# Shaping a minibinder for the glutamate mutase sigma subunit

The target was the glutamate mutase sigma subunit from Pseudomonadota.

Target sequence: MMAFNKTVLLMTVPSDSHSWNLVFMEFLLNDFGYKVDNMGPNTPMDEVIERLHSHGYAMVVVSTVNGHGYIEGTQLARRIRSETKHAEALYIGGKICTENDARTIAQHSDTLMAAGFDEVFDDSVANSFDAFQRLVSAQLYPTYLEKRVAG

Starting binder sequence: PDEEEVAFLTKLYRAIMEAAADDDEEDSAAELLARLVRLLDPDDAYNDRRLRPLADRVAERVERWGAAR

Folding the sequences together gives this model.
Amino acid sequence: MMAFNKTVLLMTVPSDSHSWNLVFMEFLLNDFGYKVDNMGPNTPMDEVIERLHSHGYAMVVVSTVNGHGYIEGTQLARRIRSETKHAEALYIGGKICTENDARTIAQHSDTLMAAGFDEVFDDSVANSFDAFQRLVSAQLYPTYLEKRVAG
Amino acid sequence: PDEEEVAFLTKLYRAIMEAAADDDEEDSAAELLARLVRLLDPDDAYNDRRLRPLADRVAERVERWGAAR
């Protein structure tokens, strides 16, 4: 299989200094057949905006594990949607917040999606990572049900 | 990727996330490898074949991001 010119922009939120999740995510996406432009830990939002102005990507993936992803991810999504023309998939996953309450987790996910994320893969949700793997794998094959948010 | 690959990556993801939950400080490549070996079944020779290249990539990336240019 070939993912011709399928490049993912991979990042985290500015307050997150973790590197392992980014290296693992790049490894996983490479294994699926994607090229990865990995922006590294403590990703500045201004640099993300600049990168999206100058390059096209098949998707944008935010991987964060420090629990600040709800707040900073919401800010990032709003900026991407208001300041760039990126129309492709925008995803966030990992340990997005420190809450264990299912209602709060669902509310945070709804807010993140309203801010501009197409899917939210919270580690506190059962089978979330499995769902992410299925989704990115499906984008290398035509989906049989093309239900995407369209204007 | 096939089902076996997805299962391996899922197991590896969980091991990495469990190791990360112990503290907020980044581990060296050797420390990461040691933690992954403890969390995965040591009798699984498949894990050894897949863990070494990952540990090597972590070390390379951390050095690159920490080094000046």

All structures and changes in binding described here were computed, not measured.

## Around target W20

The first design made the substitution E26->R in a binder loop. The glutamate had rested against target H18, S19 and W20, hydrogen bonding to W20 and the backbone of S19. With arginine introduced, predicted affinity fell, and the starting binder remained the running best. The variant could not be placed reliably on the target. A long, positive side chain probably could not replace the carboxylate as a hydrogen bond acceptor.

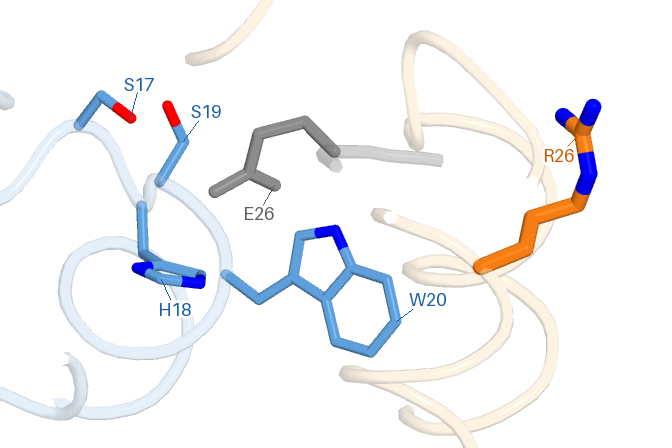
Binder E26->R near target S17, H18, S19 and W20, with the variant laid onto the earlier pose, the old side chain gray, the new one orange and target residues blue. Only one of the repeated predictions is pictured each time, with dashes for its possible hydrogen bonds; the text goes by what most predictions agree on, which may be fewer bonds.

V62->Y changed a valine in binder helix 3 that only grazed target S19. The prediction flagged it as roughly neutral for affinity, and it was not kept. The tyrosine reached target W20, but that contact apparently added little.

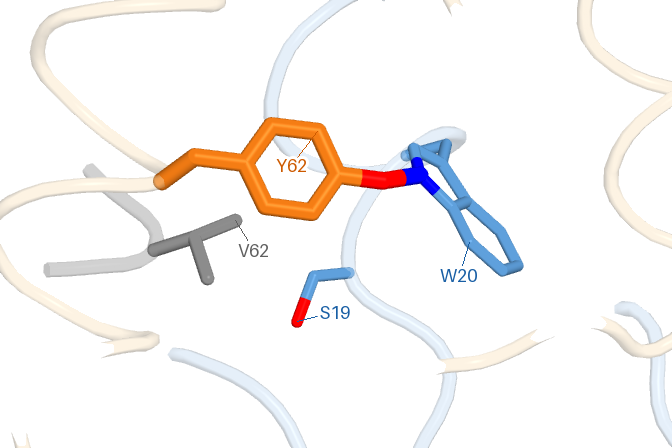
Binder V62->Y beside target S19 and W20.

A20->L enlarged an alanine in binder helix 1 that touched target W20. When it was applied, predicted binding went up, and this design became the running best. Leucine retained W20 and also reached target H18, N21 and V65, probably filling space that a methyl group had left empty.

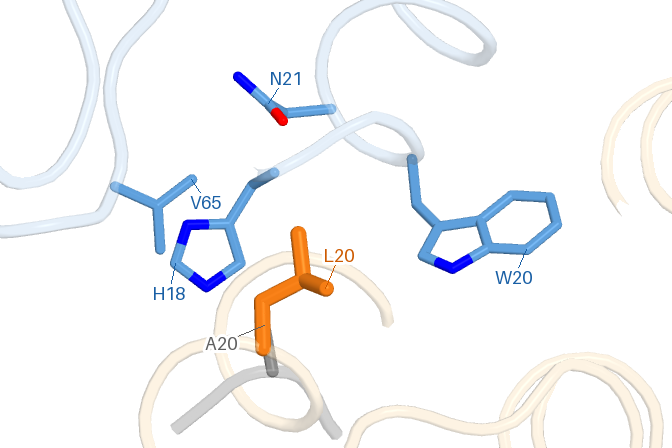
Binder A20->L among target H18, W20, N21 and V65.

## Helix 1 and the neighboring face of helix 3

Y13->Q + I16->E altered the middle of helix 1. Binder Y13 had lain against target F24, D123 and F129, hydrogen bonding to D123, while I16 touched target W20 and F24. With both introduced, predicted affinity fell steeply, and the pair was discarded. No dependable binding arrangement emerged. Polar and charged groups probably suited this aromatic surface poorly, though their separate effects were unknown.

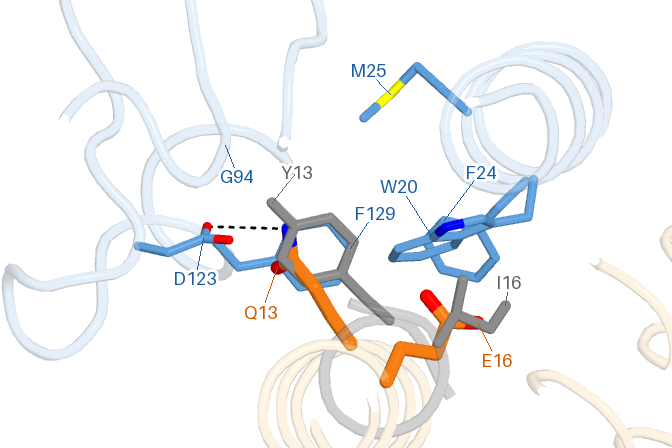
Binder Y13->Q + I16->E with target W20, F24, M25, G94, D123 and F129.

T10->N + I16->M varied the same isoleucine along with binder T10, which touched target F129 and hydrogen bonded to D130 and Q133. The pair was flagged for a predicted affinity loss and dropped. Asparagine kept F129 and D130 but lost the bond to Q133, while methionine kept F24 but traded target W20 for N21. Either loss could have mattered.

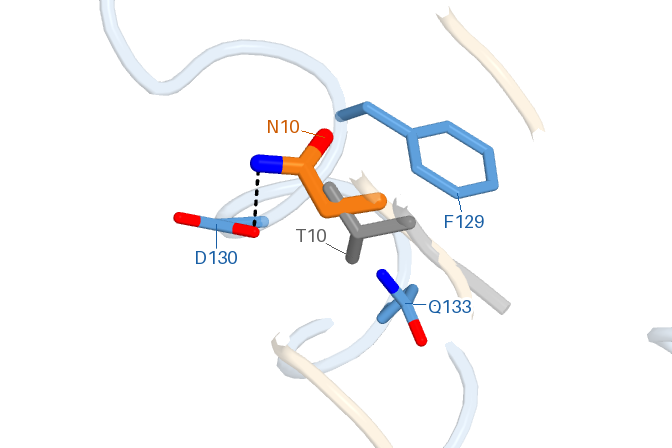
Binder T10->N beside target F129, D130 and Q133.

L9->Y + R57->L changed a helix 1 leucine touching target F24 and L28, and a helix 3 arginine touching target F27. Once they were applied, predicted binding went up, and both entered the running best. Tyrosine added target F27, D31 and F32, with a hydrogen bond to D31, while leucine met target V23, E26 and F27. Elsewhere, binder E3 formed a salt bridge with target R134. Broader nonpolar coverage was a plausible reason, but neither substitution could be credited alone.

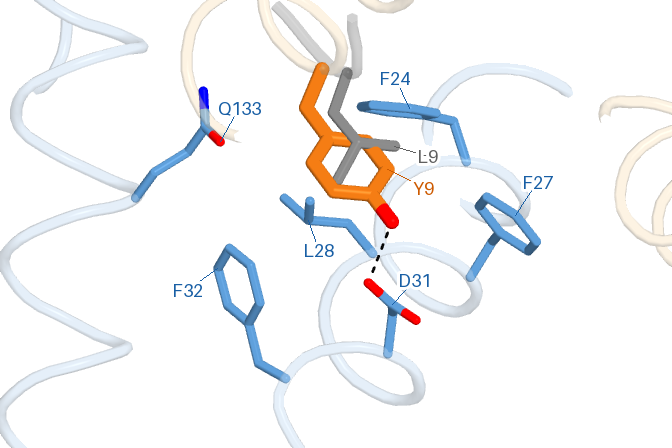
Binder L9->Y with target F24, F27, L28, D31, F32 and Q133.

In L12->F + I16->T + D23->F, binder L12 had touched target F24, I16 had touched target W20 and F24, and the loop residue D23 had no lasting contact. With these introduced, predicted affinity fell sharply, so none was kept. F12 added target F27 and F23 reached W20, but T16 lost W20 and several other helix 1 contacts slipped. The added rings apparently did not make up for a disturbed fit along the helix.

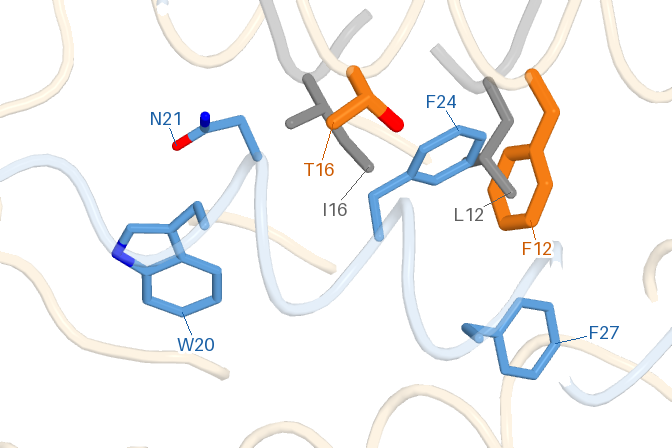
Binder I16->T + L12->F with target W20, N21, F24 and F27.

Y13->F + L57->A removed the hydroxyl that bonded to target D123 and shortened the leucine lying on target V23, E26 and F27. The prediction flagged a loss of affinity, and the running best stood. Phenylalanine kept the tyrosine's neighbors without its hydrogen bond, and alanine only brushed V23. Both were plausible costs, which this design could not separate.

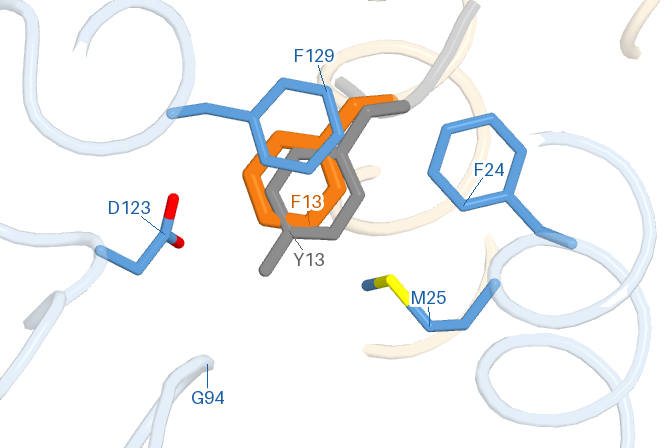
Binder Y13->F with target F24, M25, G94, D123 and F129.

V6->F + R61->H came next. In helix 1, V6 had touched target D130, Q133 and R134, and in helix 3, R61 had touched target V23 and formed a salt bridge with target E26. With the pair applied, binding was predicted to go up, and both were carried forward. Phenylalanine kept R134 and a backbone hydrogen bond to Q133, exchanging D130 for S137. Histidine kept V23 without the salt bridge. Binder F8 also gained target F27, and Y9 shifted from target F24 to F129, so the benefit may have come from a resettling of helix 1.

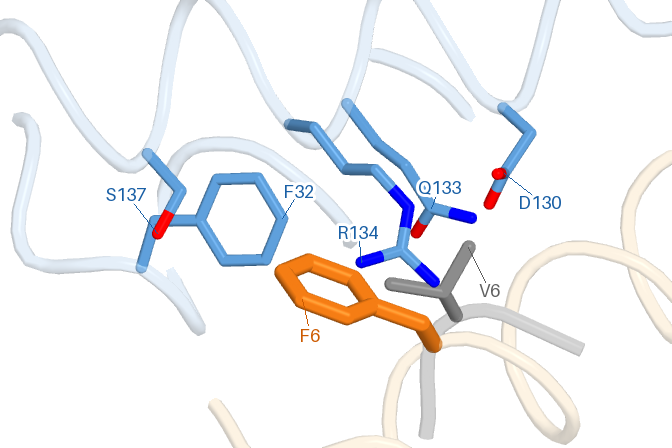
Binder V6->F with target F32, D130, Q133, R134 and S137.

L12->F was then tested alone, replacing a leucine that now touched both target F24 and F27. With it introduced, predicted affinity fell, and leucine stayed. The ring touched only F24, binder F8 lost target F27, and binder Y9 and T10 lost target F129. Despite gains at binder Y9 and M17, the bulkier residue seemed to nudge the helix into a poorer fit.

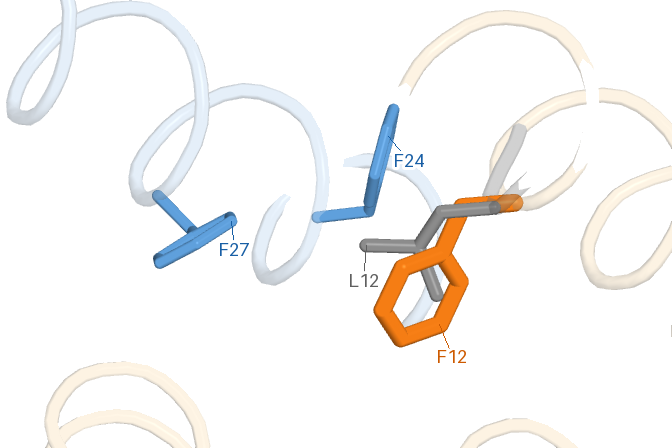
Binder L12->F beside target F24 and F27.

## Helices 2 and 3 and the tail

L57->S + R69->G changed the leucine lying on target E26 and F27, together with the binder's terminal arginine. R69 had hydrogen bonded to target S17 and H18 and, through its backbone, to S19 and W20. The pair was flagged for lower predicted affinity and set aside. Serine only skimmed target V23 and F27, and glycine only skimmed S17 and S19. Lost nonpolar bulk at position 57 was a plausible cause, while the tail's share was uncertain.

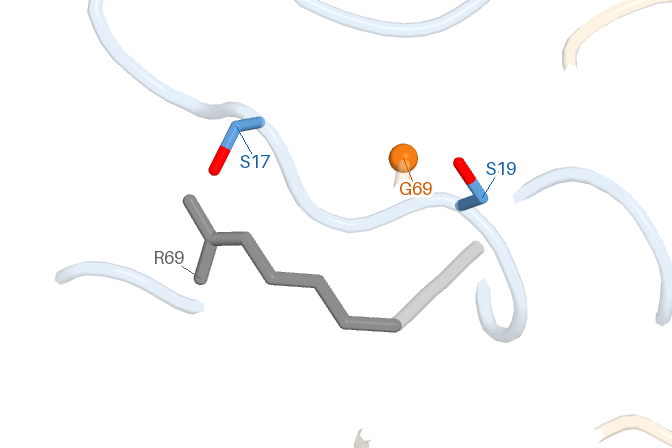
Binder R69->G near target S17 and S19, with the old binder laid onto the new pose.

F8->Y + L32->R + R69->K varied that arginine again, along with binder F8, which touched target F27, and L32 in helix 2, which touched target W20. When they were applied, predicted binding went down, and none was retained. Y8 and R32 held no lasting contacts, and K69 kept only a backbone bond to target S19. Losing nonpolar cover over the target's rings may have been responsible.

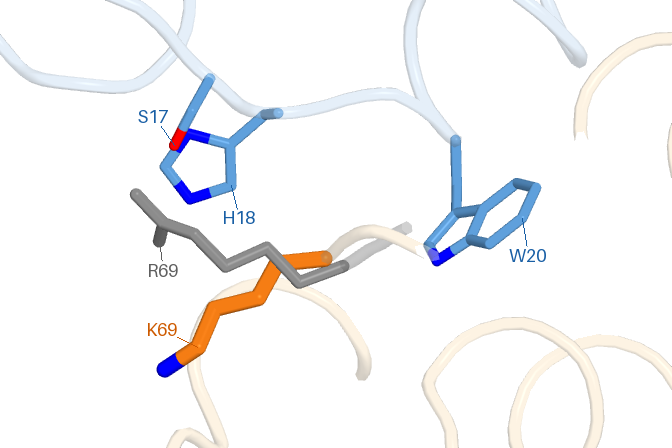
Binder R69->K near target S17, H18 and W20.

A29->V enlarged a helix 2 alanine that lightly touched target W20. With valine introduced, modelled affinity fell, and the running best was unchanged. Valine made fuller contact with W20, and binder E60 no longer sat near the like charge of target E26. These contacts did not explain the decline.

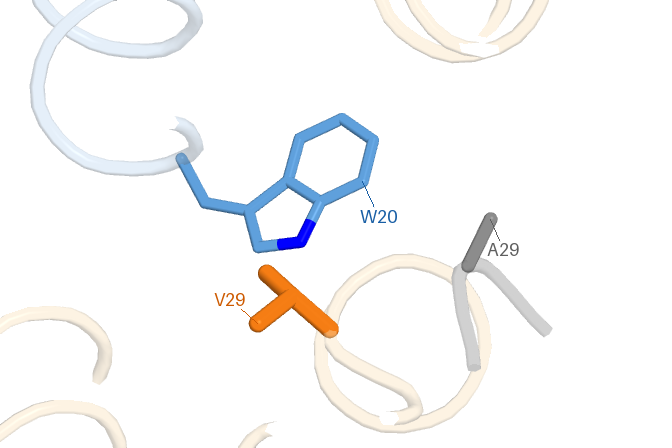
Binder A29->V beside target W20, with the old binder laid onto the new pose.

L57->A, this time alone, trimmed the leucine resting on target E26 and F27. It was flagged as a predicted affinity loss and not adopted. Alanine only grazed target V23, and helix 1 lost contacts with target F27 and F129. Leucine's bulk therefore appeared to help seat the binder. This substitution might also have accounted for the earlier decline with Y13->F, leaving the value of that hydroxyl unsettled.

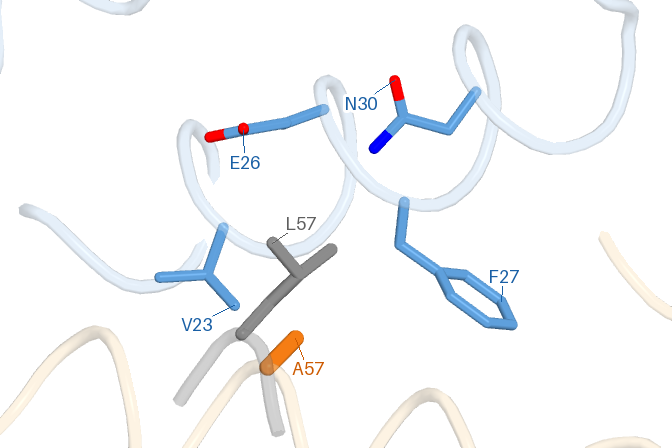
Binder L57->A with target V23, E26, F27 and N30.

L32->N + L57->P replaced the leucines that touched target W20 and target E26 and F27, respectively. With both applied, predicted binding went far down, and the pair was rejected. Neither new residue stayed in contact with the target. Beyond the lost nonpolar surface, proline may have distorted helix 3, since it cannot donate a backbone hydrogen bond.

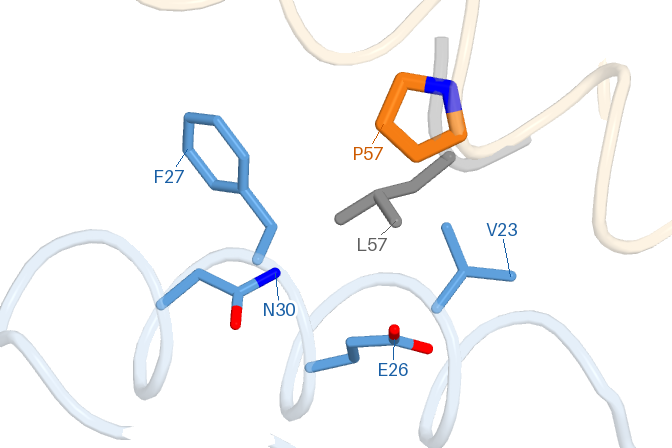
Binder L57->P with target V23, E26, F27 and N30.

## The edges of the interface

F6->Q + L54->W changed the ring lying along target Q133, R134 and S137, and a helix 3 leucine touching target F27. With these introduced, predicted affinity fell, and neither was kept. Glutamine retained Q133 and met target F32 but left R134 and S137, while tryptophan added target V23 and F24. The salt bridge from binder E3 to target R134 also disappeared. Either a looser start to helix 1 or crowding by tryptophan could have contributed.

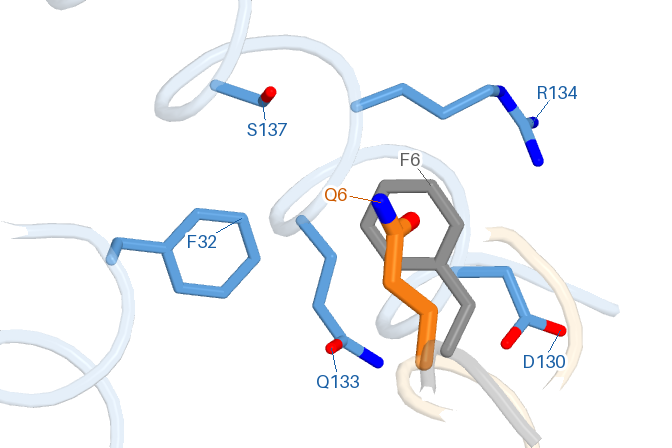
Binder F6->Q with target F32, D130, Q133, R134 and S137.

F6->H + L12->Q + R64->Y altered the same ring, the leucine touching target F24 and F27, and a helix 3 arginine bonded to the backbone of target N38. The prediction flagged a large affinity loss, and the running best stood. The complex could not be modelled with confidence. A polar glutamine against aromatic rings was one likely liability, though no substitution was isolated.

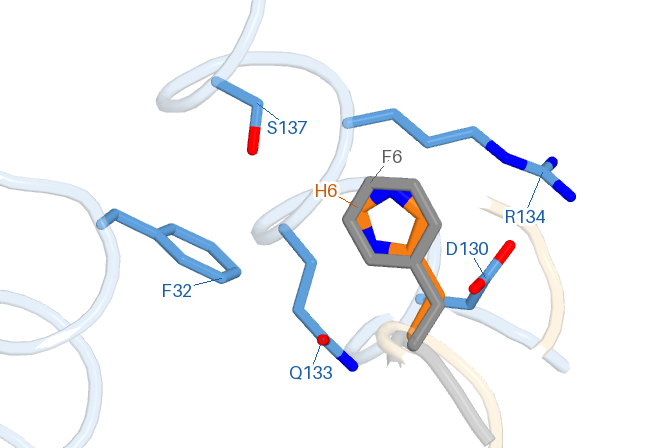
Binder F6->H with target F32, D130, Q133, R134 and S137.

In R52->K + A68->R + R69->Q, binder R52 in helix 3 had no lasting contact, A68 touched target S19 and W20, and R69 bonded to the target stretch from S17 to W20. When they were applied, predicted binding went up, giving a new running best. K52 and Q69 stayed clear of the target, and R68 only brushed W20. Binder E26, however, regained target H18 and the backbone of S19, and binder M17 regained target V65. The tail may have made room for the loop, and the contacts of R69 were evidently dispensable in this combination.

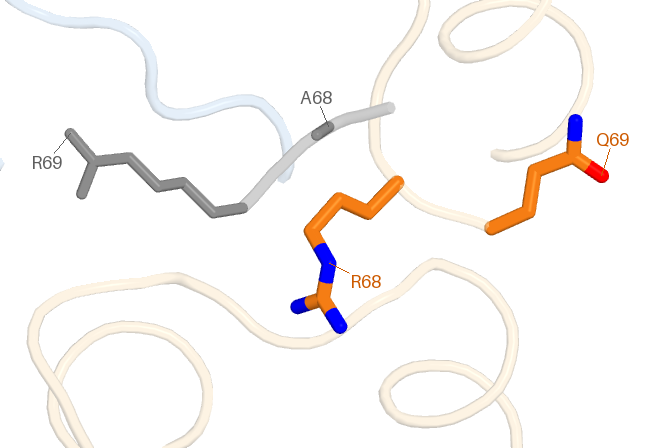
Binder R69->Q + A68->R, with the old binder laid onto the new pose and no target residue near enough to be drawn.

E5->T + A21->L + W65->Y changed two helix 1 residues without lasting contacts and a helix 3 tryptophan spanning target N38, M39, G40 and P41. With these introduced, predicted affinity fell, and they were not kept. T5 and L21 only grazed the target. Tyrosine kept G40 and P41 and bonded to the backbone of N38 but lost M39, while binder E26 lost a hydrogen bond to target S19. The smaller ring may have covered this patch less well, though its role was not isolated.

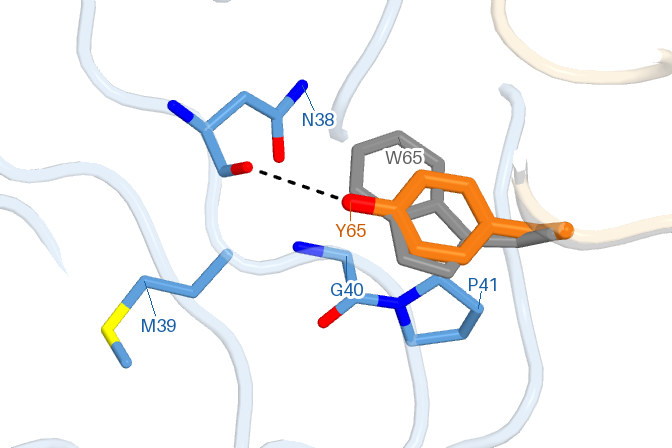
Binder W65->Y with target N38, M39, G40 and P41.

## What the target wants from a binder

The best design overall carried V6->F + L9->Y + A20->L + R52->K + R57->L + R61->H + A68->R + R69->Q. It was predicted to bind far better than the starting binder, with a confidently modelled interface.

Final binder sequence: PDEEEFAFYTKLYRAIMEALADDDEEDSAAELLARLVRLLDPDDAYNDRRLKPLADLVAEHVERWGARQ

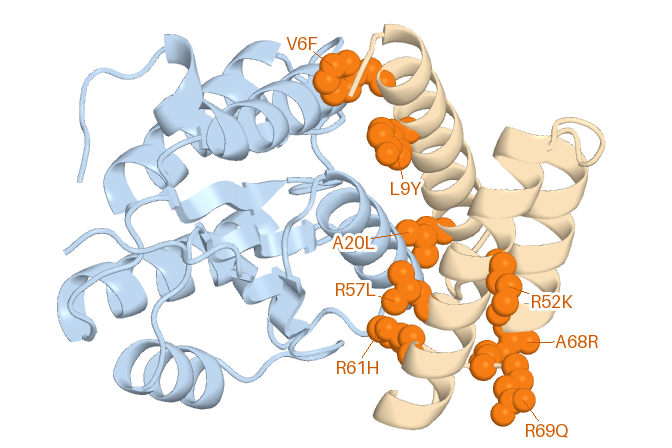
The final complex, with the target pale blue, the binder pale orange and side chains that differ from the start shown as orange spheres.

The predictions favored well-fitted nonpolar side chains over target W20, F24 and F27. The clearest evidence, from single substitutions, supported leucine at binder positions 12, 20 and 57. Combined substitutions were consistent with keeping binder I16 and L32 against W20, and aromatic residues at positions 6, 8, 9, 13 and 65.

Polar groups were favored where they had matching partners. Binder E26 accepted hydrogen bonds near target S19 and W20, and reversing its charge lowered predicted affinity. Binder Y9, T10 and Y13 bonded to target D31, Q133 and D123, respectively, although these bonds were never tested separately.

The predictions argued against polar replacements facing the target's aromatic rings, and against small residues or proline at binder position 57. Extra bulk helped at position 20, but it was neutral at 62 and unfavorable at 12 and 29, so a larger side chain seemed useful only where there was room for it.